Interviewer: The target is a bacterial O-acetyl-ADP-ribose deacetylase, and the binder is a small single-chain protein.
Target sequence: MLEACRRLGGCPTGEARLTEGYLLPARYVIHTVGPVWQGGDCGEPALLAACYRNSLALAARQGVASIAFPAISCGVYGYPLEAACALAVTTLRHWLSGCDHPLLEVRLVAFDALALRAYQRALEA
Starting binder: RRRVRIRALRPSRRSIRRALRILERVARRFGIDSDEARRIARQNAPVVAALERGGEERFRENFVAVAESDFFLPPFYADLQEELQ

A model of the two together, with the target as the first chain:
């Protein structure tokens, strides 16, 4: 994995890179860099959506059935939680309906109760 | 058929604490500064904690975890693999 990381170089915001899962109970790990929130006028929504799309594309290319996402950019990166969760759900629904893919399950992993409620609200809309 | 189940979930506090300790220890093994190691671990512990242990065999090998980082993380996993050779 160190050699693979050296070959990949850095990962620009909005992009994603795939590695093996190694010791984790997952076949692969997808590494993505979300935007730092700067008020919403620096392209942050488009970059956040790109994280989800690029991760889904990498996962689908590998033929996997399940993917788990964190709440990208919602920690110290400061993306407003409600907006980020809504964007995640909207982006996932659009991508998953718009192409052939092997995915059967997407997990949206909340770090706390507020994030869980924000995801649930987005899924209900 | 595109019947994809989208689920929201929150891992247990115990599972998150376990994931946090593993990730923080691994980061330190790669010589990552303690504050940076803590940050990386906090960012990724929930998704690591949400990875299914011992699910149905046919789906276990088809999971992908998405790791968030403002620094690319693959070095963490390489040394763990080498230690298990």
Every structure and outcome here is computed, not measured: each effect comes from comparing the interface scores a structure prediction model gives before and after a change. The first variant joins F59L + S69H + P75V. Is it expected to be affinity-enhancing or affinity-reducing?

Designer: Expected to be neither, so the starting design remains the incumbent. The binder's S69 sits in a loop, where its backbone pairs with the backbone of target T32. H69 keeps that pairing and adds contact with target Y77. L59, also in a loop, gains a touch on target P25, while position 75, on the last helix, has no steady target contact with either residue. The pairing at 69 doesn't depend on the side chain, which probably explains why the swap is tolerated.

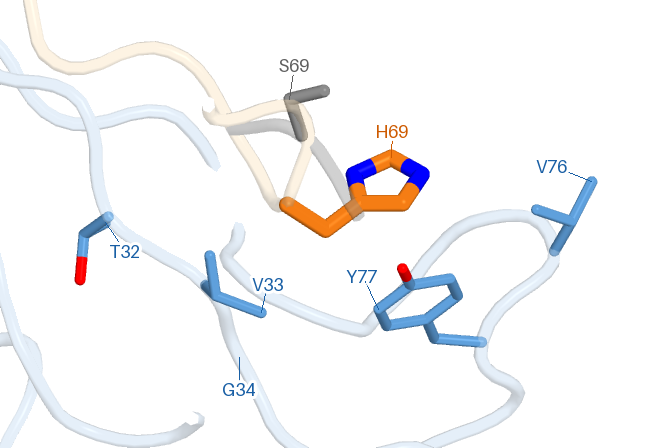
Close-up of S69H, with the old side chain in gray, the new one in orange and target residues T32, V33, G34, V76 and Y77 in blue. Here and below, any dashes link polar atoms that lie close in one sampled model; some don't hold up in repeat predictions, and the text doesn't count them.

Interviewer: Next comes R3V + V64L + A67F + A78D, again on the starting design. Predict the direction in which it shifts affinity for the target.

Designer: Neither direction; affinity likely stays unchanged, and the incumbent holds. V64 lies on the binder's edge strand, against target Y28, I30, V64 and I67, with backbone pairing to S66 and A68. In the new model L64 makes only slight contact with Y28, I30 and A68. F67, on the same strand, loses the backbone pairing that A67 had with I30 and T32. V3 touches L104 as lightly as R3 did, and position 78 faces no target residue. On contacts alone I'd expect a loss, so they don't explain the level result.

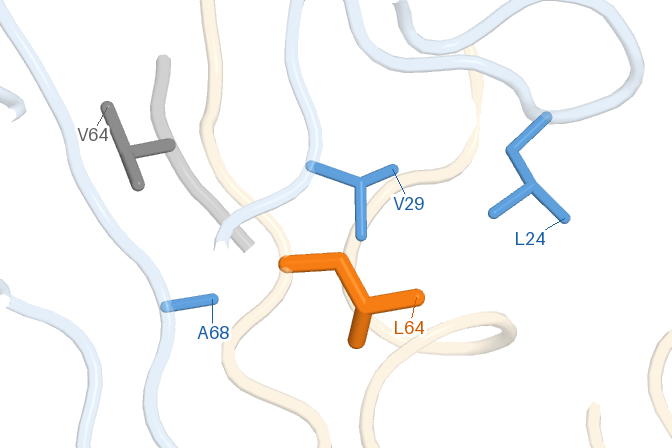
Close-up of V64L, with the old binder laid onto the new pose, near target residues L24, V29 and A68.

Interviewer: Now a single swap, E68N, at the end of that strand. Which direction does the affinity for the target move?

Designer: Nowhere; it is predicted to stay put, and the incumbent is unchanged. E68 rests on target I72, and its side chain hydrogen-bonds to the backbone of S73. N68 keeps the I72 contact but loses that bond. Elsewhere, the backbone of binder F72 picks up a hydrogen bond to target H31. Both side chains are polar and both stay against I72, which may be why so little changes.

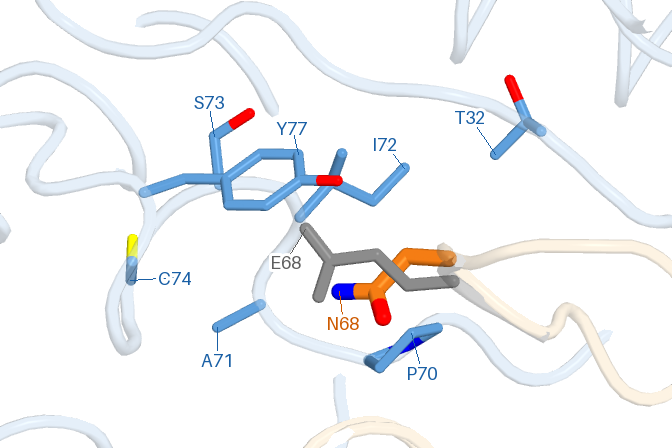
Close-up of E68N beside target residues T32, P70, A71, I72, S73, C74 and Y77.

Interviewer: The following variant is V4W + Q43Y + R60V + L80V. Is it expected to be affinity-enhancing or affinity-reducing?

Designer: Expected to be neither; the incumbent stays. V4, in the loop before the first strand, touches target L96, L104 and E105. W4 covers more ground, reaching L96, S97, H101 and L104, and its side chain hydrogen-bonds to the backbone of L96. Y43 meets V76 and V60 meets I67 and R107, while position 80 has no steady contact before or after. The binder also shifts in its modelled pose, and R2 lets go of H101. The new contacts are probably offset by what the shift costs.

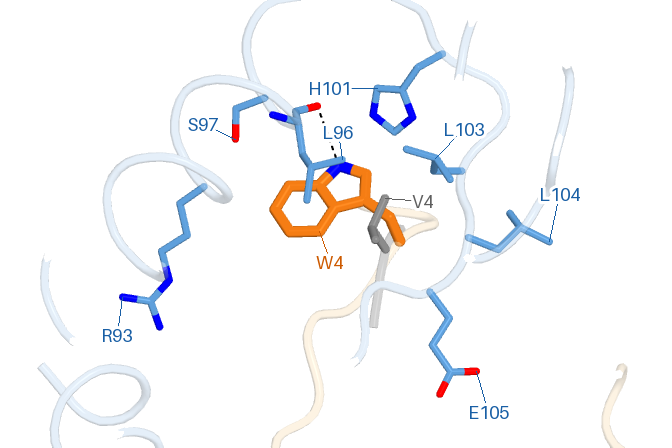
Close-up of V4W among target residues R93, L96, S97, H101, L103, L104 and E105.

Interviewer: Position 68 again, this time E68H alone on the starting design. Predict the direction in which it shifts affinity.

Designer: Neither direction; affinity likely holds level, and so does the incumbent. H68 still touches target I72 and still hydrogen-bonds to the backbone of S73, as E68 does. It also gains contact with Y77, one aromatic ring near another. Against that, N62 loses its backbone pairing with A65 and R2 loses H101. Glutamate, asparagine and histidine all come out alike here, so the charge at 68 seems to matter little.

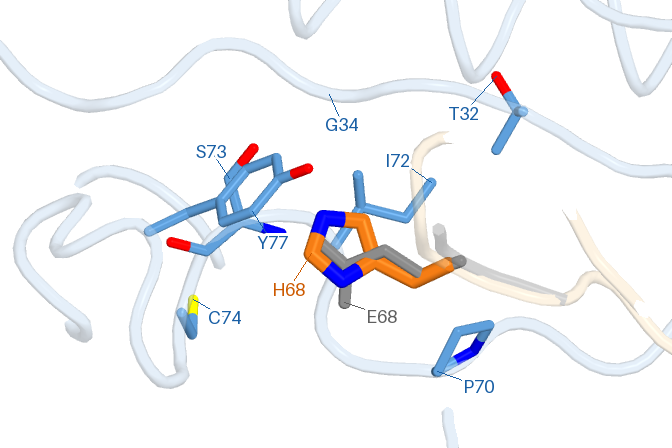
Close-up of E68H beside target residues T32, G34, P70, I72, S73, C74 and Y77.

Interviewer: Then L9W + V48K + F72Y. Which direction does the affinity for the target move?

Designer: Downward, and by a large margin in the prediction. The incumbent is kept. Before the change, L9 sits on the first strand, touching target R107 and pairing through its backbone with L108 and A110. V48 only grazes L24 from the second helix, and F72 rests on R17 and H31 from a loop. With the three swaps, the model no longer places the binder reliably, so there are no new contacts to read. Tryptophan is much larger than leucine and may not fit on that strand, but nothing here separates it from the other two swaps.

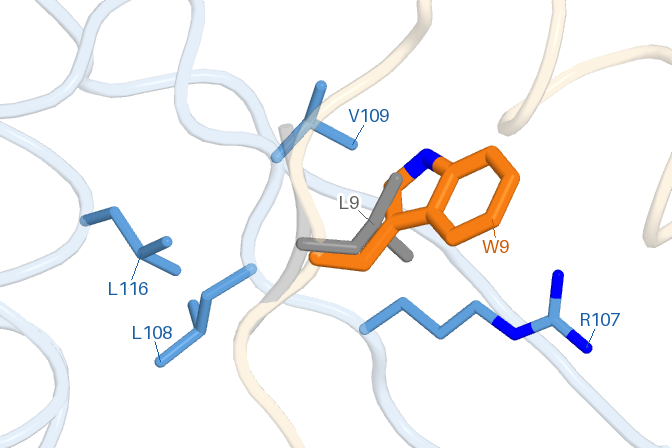
Close-up of L9W near target residues R107, L108, V109 and L116.

Interviewer: R7F stands alone, on the first strand. Is it expected to be affinity-enhancing or affinity-reducing?

Designer: Expected to be neither, with the incumbent unchanged. R7 forms a salt bridge with target E105 but also sits close to R107, which carries the same charge. F7 gives up the salt bridge and lies against both E105 and R107 instead. The backbone pairing with V106 and L108 survives. Losing a good charge pair and a poor one together may roughly cancel out.

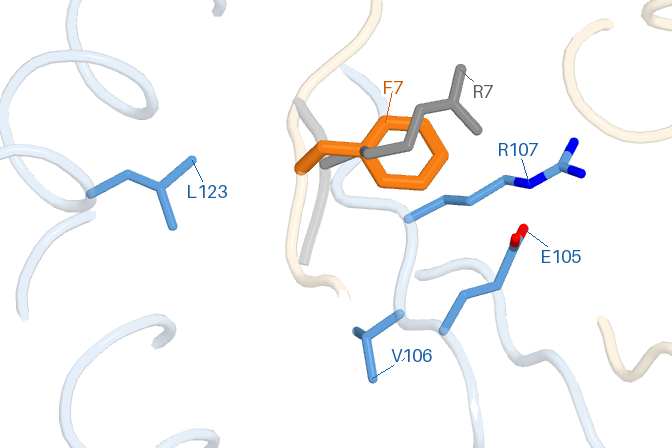
Close-up of R7F beside target residues E105, V106, R107 and L123.

Interviewer: The next variant is R2Q + V48I + A78P. Predict the direction in which it shifts affinity for the target.

Designer: Neither direction; affinity likely stays where it is, as does the incumbent. R2, near the binder's start, touches target H101, and its side chain hydrogen-bonds to the backbone of C99. Q2 loses that bond and only skims H101. On the second helix, I48 gains firm contact with L24 and P25, where V48 had little. Position 78 faces no target residue either way. The extra greasy contact at 48 could be making up for the loss at 2.

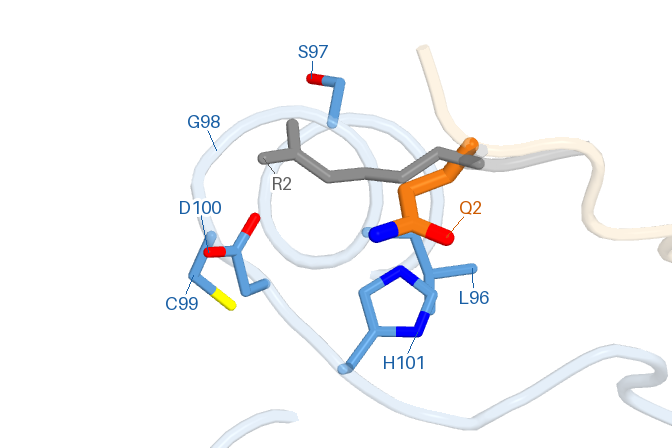
Close-up of R2Q beside target residues L96, S97, G98, C99, D100 and H101.

Interviewer: Now R2E + R3N + A67I + P74A. Which direction does the affinity for the target move?

Designer: Nowhere; it is predicted to stay put, and the incumbent stands. E2 still touches target H101, but it loses the bond to C99 and brings a negative charge close to D100, which is also negative. I67 keeps the strand pairing with I30 and T32 and adds contact with V29, which A67 is too small to make. N3 touches L104 as lightly as R3 does, and A74 has faint contacts with T19, Y22 and H31. A gain at 67 may be balancing the like charges at 2.

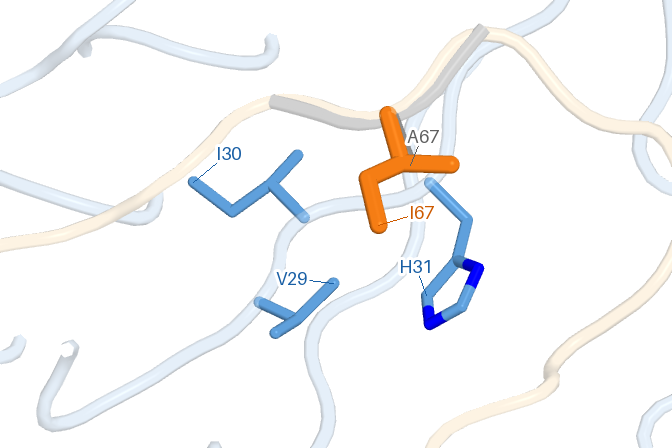
Close-up of A67I on the binder's edge strand, beside target residues V29, I30 and H31.

Interviewer: F63S + A67F + E68N + Y77L comes next, still on the starting design. Is it expected to be affinity-enhancing or affinity-reducing?

Designer: Expected to be enhancing, by a plain margin, so this variant becomes the incumbent. F63 opens the edge strand, lying on target A26, S66 and R107. S63 keeps only S66 among those, but its backbone now pairs with Y28 as well as R27. F67 reaches V29 while holding the strand pairing. N68 stays on I72, and its side chain now bonds to the backbone of G34 rather than S73. On the last helix, L77 touches L24, where Y77 touched Y22, L24 and H31. The fuller strand pairing may help, but the four swaps came together and none can take the credit. E68N alone was level.

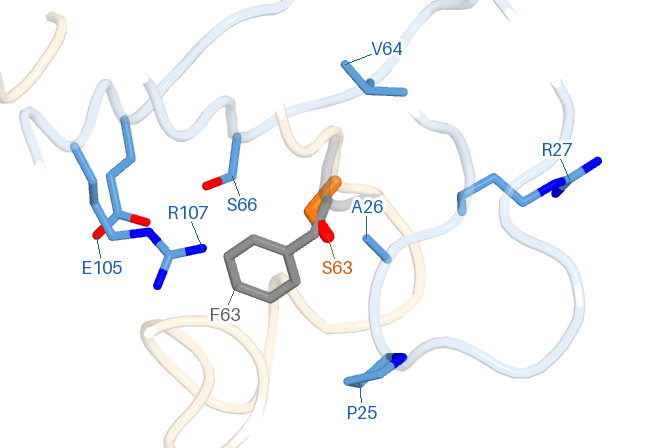
Close-up of F63S beside target residues P25, A26, R27, V64, S66, E105 and R107.

Interviewer: On that new incumbent, a single swap: A50D, on the second helix. Predict the direction in which it shifts affinity.

Designer: Upward; affinity likely rises, again by a plain margin, and A50D is carried forward. A50 touches only target V109. D50 keeps that contact and adds a salt bridge with R107. A negative side chain facing a positive one is the likely reason. Because this swap is alone, the predicted gain belongs to it, though small contact changes follow elsewhere: V66 picks up I30, for instance, and the side chain of Q81 loses its bond to the backbone of L24.

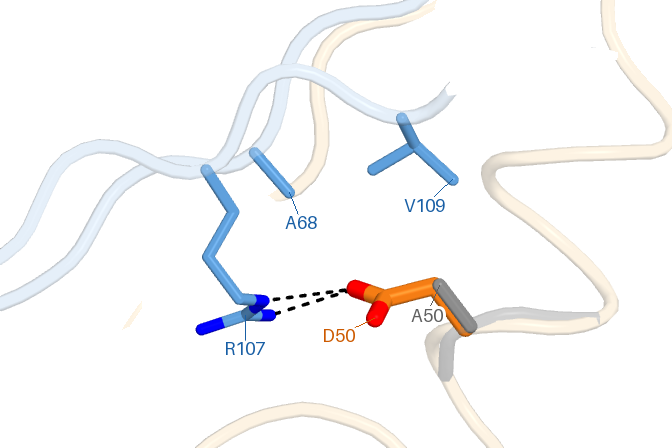
Close-up of A50D beside target residues A68, R107 and V109.

Interviewer: Four swaps now, I6Y + R39Y + A65Q + D70L. Which direction does the affinity for the target move?

Designer: Downward, by a plain margin in the prediction, so the A50D design stays the incumbent. I6, on the first strand, sits among target L92, L96, L108 and L123, all greasy. Y6 keeps L96 and L123 but trades the other two for R93 and V106. Y39 adds Y77 to the V76 contact, Q65 keeps its strand pairing, and L70 adds G10 and C11 to V33. Tyrosine is bulkier and more polar than isoleucine, which may suit that greasy pocket poorly, though the other three swaps can't be ruled out.

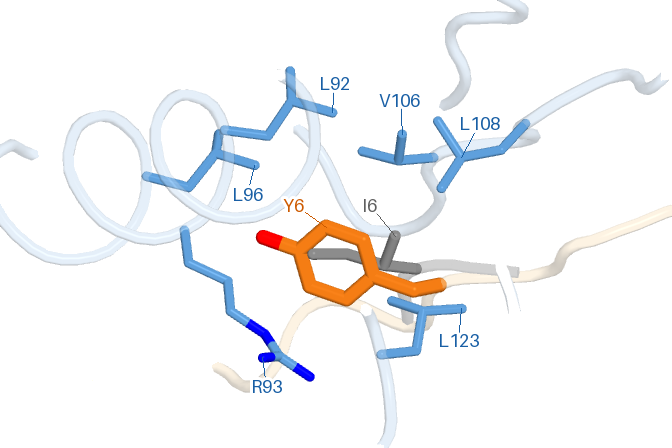
Close-up of I6Y among target residues L92, R93, L96, V106, L108 and L123.

Interviewer: Position 9 returns in L9E + F30I + P46M. Is it expected to be affinity-enhancing or affinity-reducing?

Designer: Expected to be neither; the incumbent holds. L9 touches target R107 and V109. E9 keeps R107 and the backbone pairing with L108 and A110 but drops V109. I30 only grazes L2, which F30 touched firmly, and M46 adds P70 to the contacts P46 has with V109, A110 and F111. Glutamate's charge suits R107, which may offset the lost greasy contact. So a polar residue at 9 is tolerated, at least in this company.

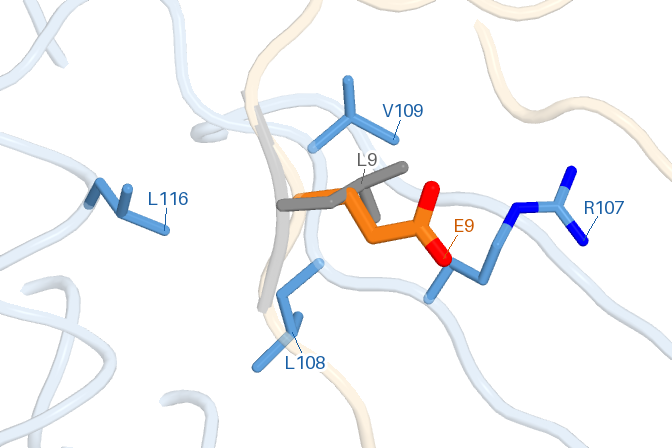
Close-up of L9E near target residues R107, L108, V109 and L116.

Interviewer: V64A + F71E + Q81A follows. Predict the direction in which it shifts affinity for the target.

Designer: Upward; affinity likely rises, by a plain margin, and this variant becomes the incumbent. A64 keeps target Y28 and V64 and the backbone pairing with S66 and A68, but gives up I30, A59 and I67. E71 leaves the contact F71 had with R6. A81 still touches L23 and L24, without the side-chain bond Q81 made to the backbone of L23. Contacts are mostly lost, so they don't explain the gain, and the three swaps can't be told apart.

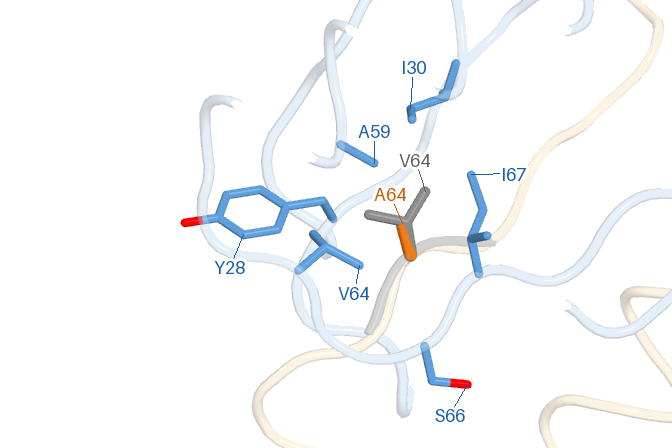
Close-up of V64A beside target residues Y28, I30, A59, V64, S66 and I67.

Interviewer: On that incumbent, N44H + P74H + L77F. Which direction does the affinity for the target move?

Designer: Downward, by a plain margin in the prediction; the incumbent stays. L77, on the last helix, touches target L24 and V29. F77 keeps V29, loses L24 and turns up against Y22 and H31. H74 stays on Y22 as P74 does, and H44 loses a faint touch on P70. Phenylalanine's extra bulk may be pushing the helix off L24, but the histidines came with it, so that's only a suggestion.

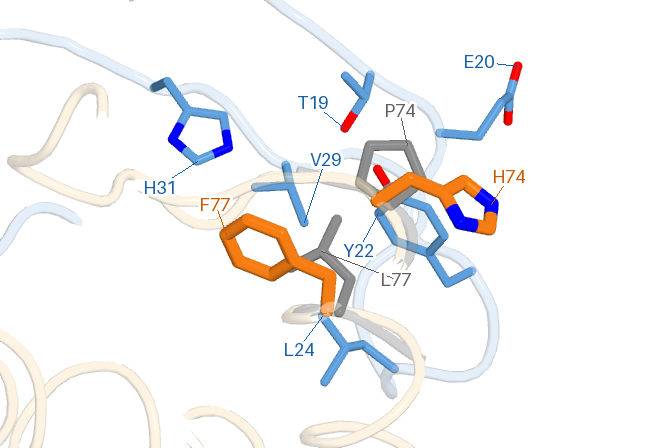
Close-up of L77F and P74H beside target residues T19, E20, Y22, L24, V29 and H31.

Interviewer: Next, E56A + E61P + A64L. Is it expected to be affinity-enhancing or affinity-reducing?

Designer: Expected to be neither, and the incumbent is unchanged. L64 recovers contact with target I30, A59 and I67 while keeping Y28, V64 and the strand pairing. Position 56 faces nothing on the target, and P61 grazes R27 just as E61 does. Meanwhile L77 loses both L24 and V29. The larger side chain at 64 brings more contact but no predicted gain, perhaps because of that loss on the last helix.

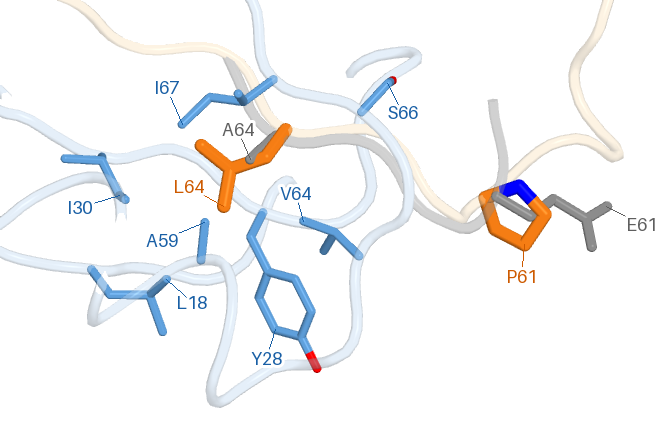
Close-up of A64L and E61P near target residues L18, Y28, I30, A59, V64, S66 and I67.

Interviewer: F72L is a single swap in the loop before the last helix. Predict the direction in which it shifts affinity.

Designer: Neither direction; affinity likely stays level, and the incumbent stands. In this design F72 only skims target H31, while L72 rests on it more firmly. Elsewhere, binder R2 and V4 gain L104 and L103. Both residues at 72 are greasy and the contact is small either way, which probably explains the flat result.

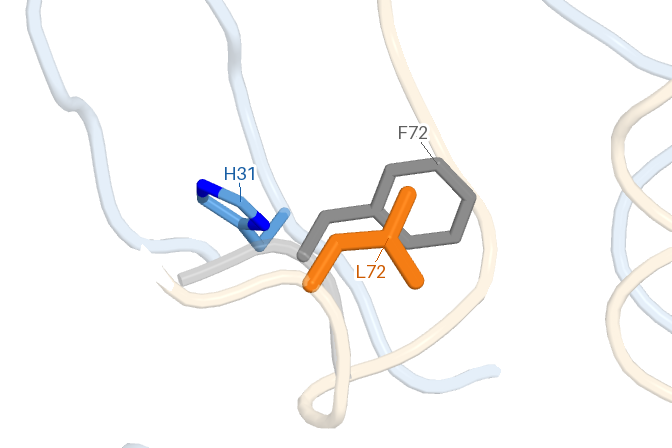
Close-up of F72L beside target residue H31.

Interviewer: Then L20W + A65V + V66Q + F67Y. Which direction does the affinity for the target move?

Designer: Downward, by a large margin in the prediction, so the incumbent is kept. L20, on the first helix, touches target F111; W20 has no steady contact at all. V66 lies among I30, I67, A68, F69 and P70. Q66 keeps three of those and adds T32 and I72, but it puts a polar side chain in a largely greasy patch. V65 gains A26 and V29, and Y67 keeps everything F67 had. The losses at 20 and 66 are the likeliest causes, but the swaps aren't separated.

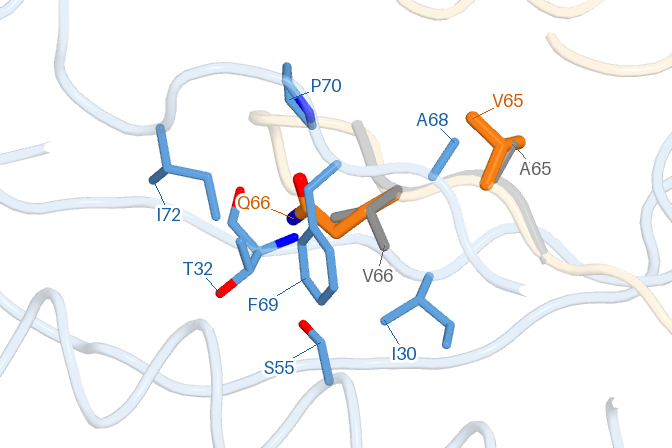
Close-up of V66Q and A65V near target residues I30, T32, S55, A68, F69, P70 and I72.

Interviewer: And A8R + D50H + L84Q?

Designer: Expected to be reducing, by a plain margin; the incumbent stays. R8 makes more contact than A8, which touches only target Y119: it adds L116, Q120 and L123, with a hydrogen bond to Q120. H50 keeps R107 and V109, but a hydrogen bond replaces the salt bridge. Position 84 barely meets L24 either way. Losing the negative charge opposite R107 is a plausible reason, given what A50D did alone, though R8 could also be at fault.

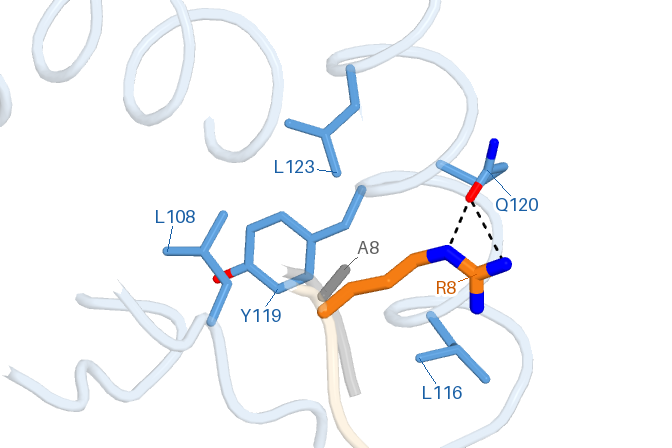
Close-up of A8R near target residues L108, L116, Y119, Q120 and L123.

Interviewer: So which design ends up best?

Designer: The one that arrived with V64A + F71E + Q81A, built on A50D and on F63S + A67F + E68N + Y77L. It is predicted to be far better than the starting design. Whether it really binds is unknown.
Best design: RRRVRIRALRPSRRSIRRALRILERVARRFGIDSDEARRIARQNAPVVADLERGGEERFRENSAAVFNSDEFLPPFLADLAEELQ

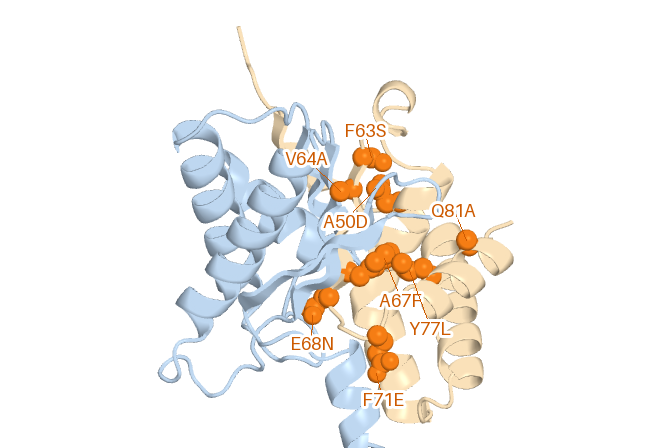
The whole complex, with the target in pale blue, the binder in pale orange and the side chains that differ from the starting design as orange spheres.

Interviewer: What does this target want from a binder?

Designer: The predictions favor two binder strands that pair with the target through their backbones: 5 to 9 against target 104 to 110, and 63 to 67 against 27 to 32 and 64 to 68. Side chains then fill in around that frame.

The clearest lesson is position 50, which favors a negative residue facing target R107. Aspartate helps there on its own, and the variant that replaces it with histidine falls back, though in company.

Greasy side chains look right at 6, facing the target's leucines, at 20 against F111, and at 66 over I30, I67 and F69. Each time one of these was changed, the variant got worse, but always with other swaps alongside. Leucine at 77 sits in the best design, and phenylalanine there came with a loss, again not alone.

Other positions are forgiving. Position 68 takes glutamate, asparagine or histidine, and 7 takes arginine or phenylalanine. At 64, alanine came in with a gain, yet leucine later does as well, so size there seems unimportant. At 67, larger greasy residues are tolerated and phenylalanine is in the best design.

What to avoid, with due doubt: tryptophan at 9 or 20, a polar residue at 66, and giving up the negative charge at 50. And don't count contacts alone, since some variants gain them and are still predicted to bind no better, or worse.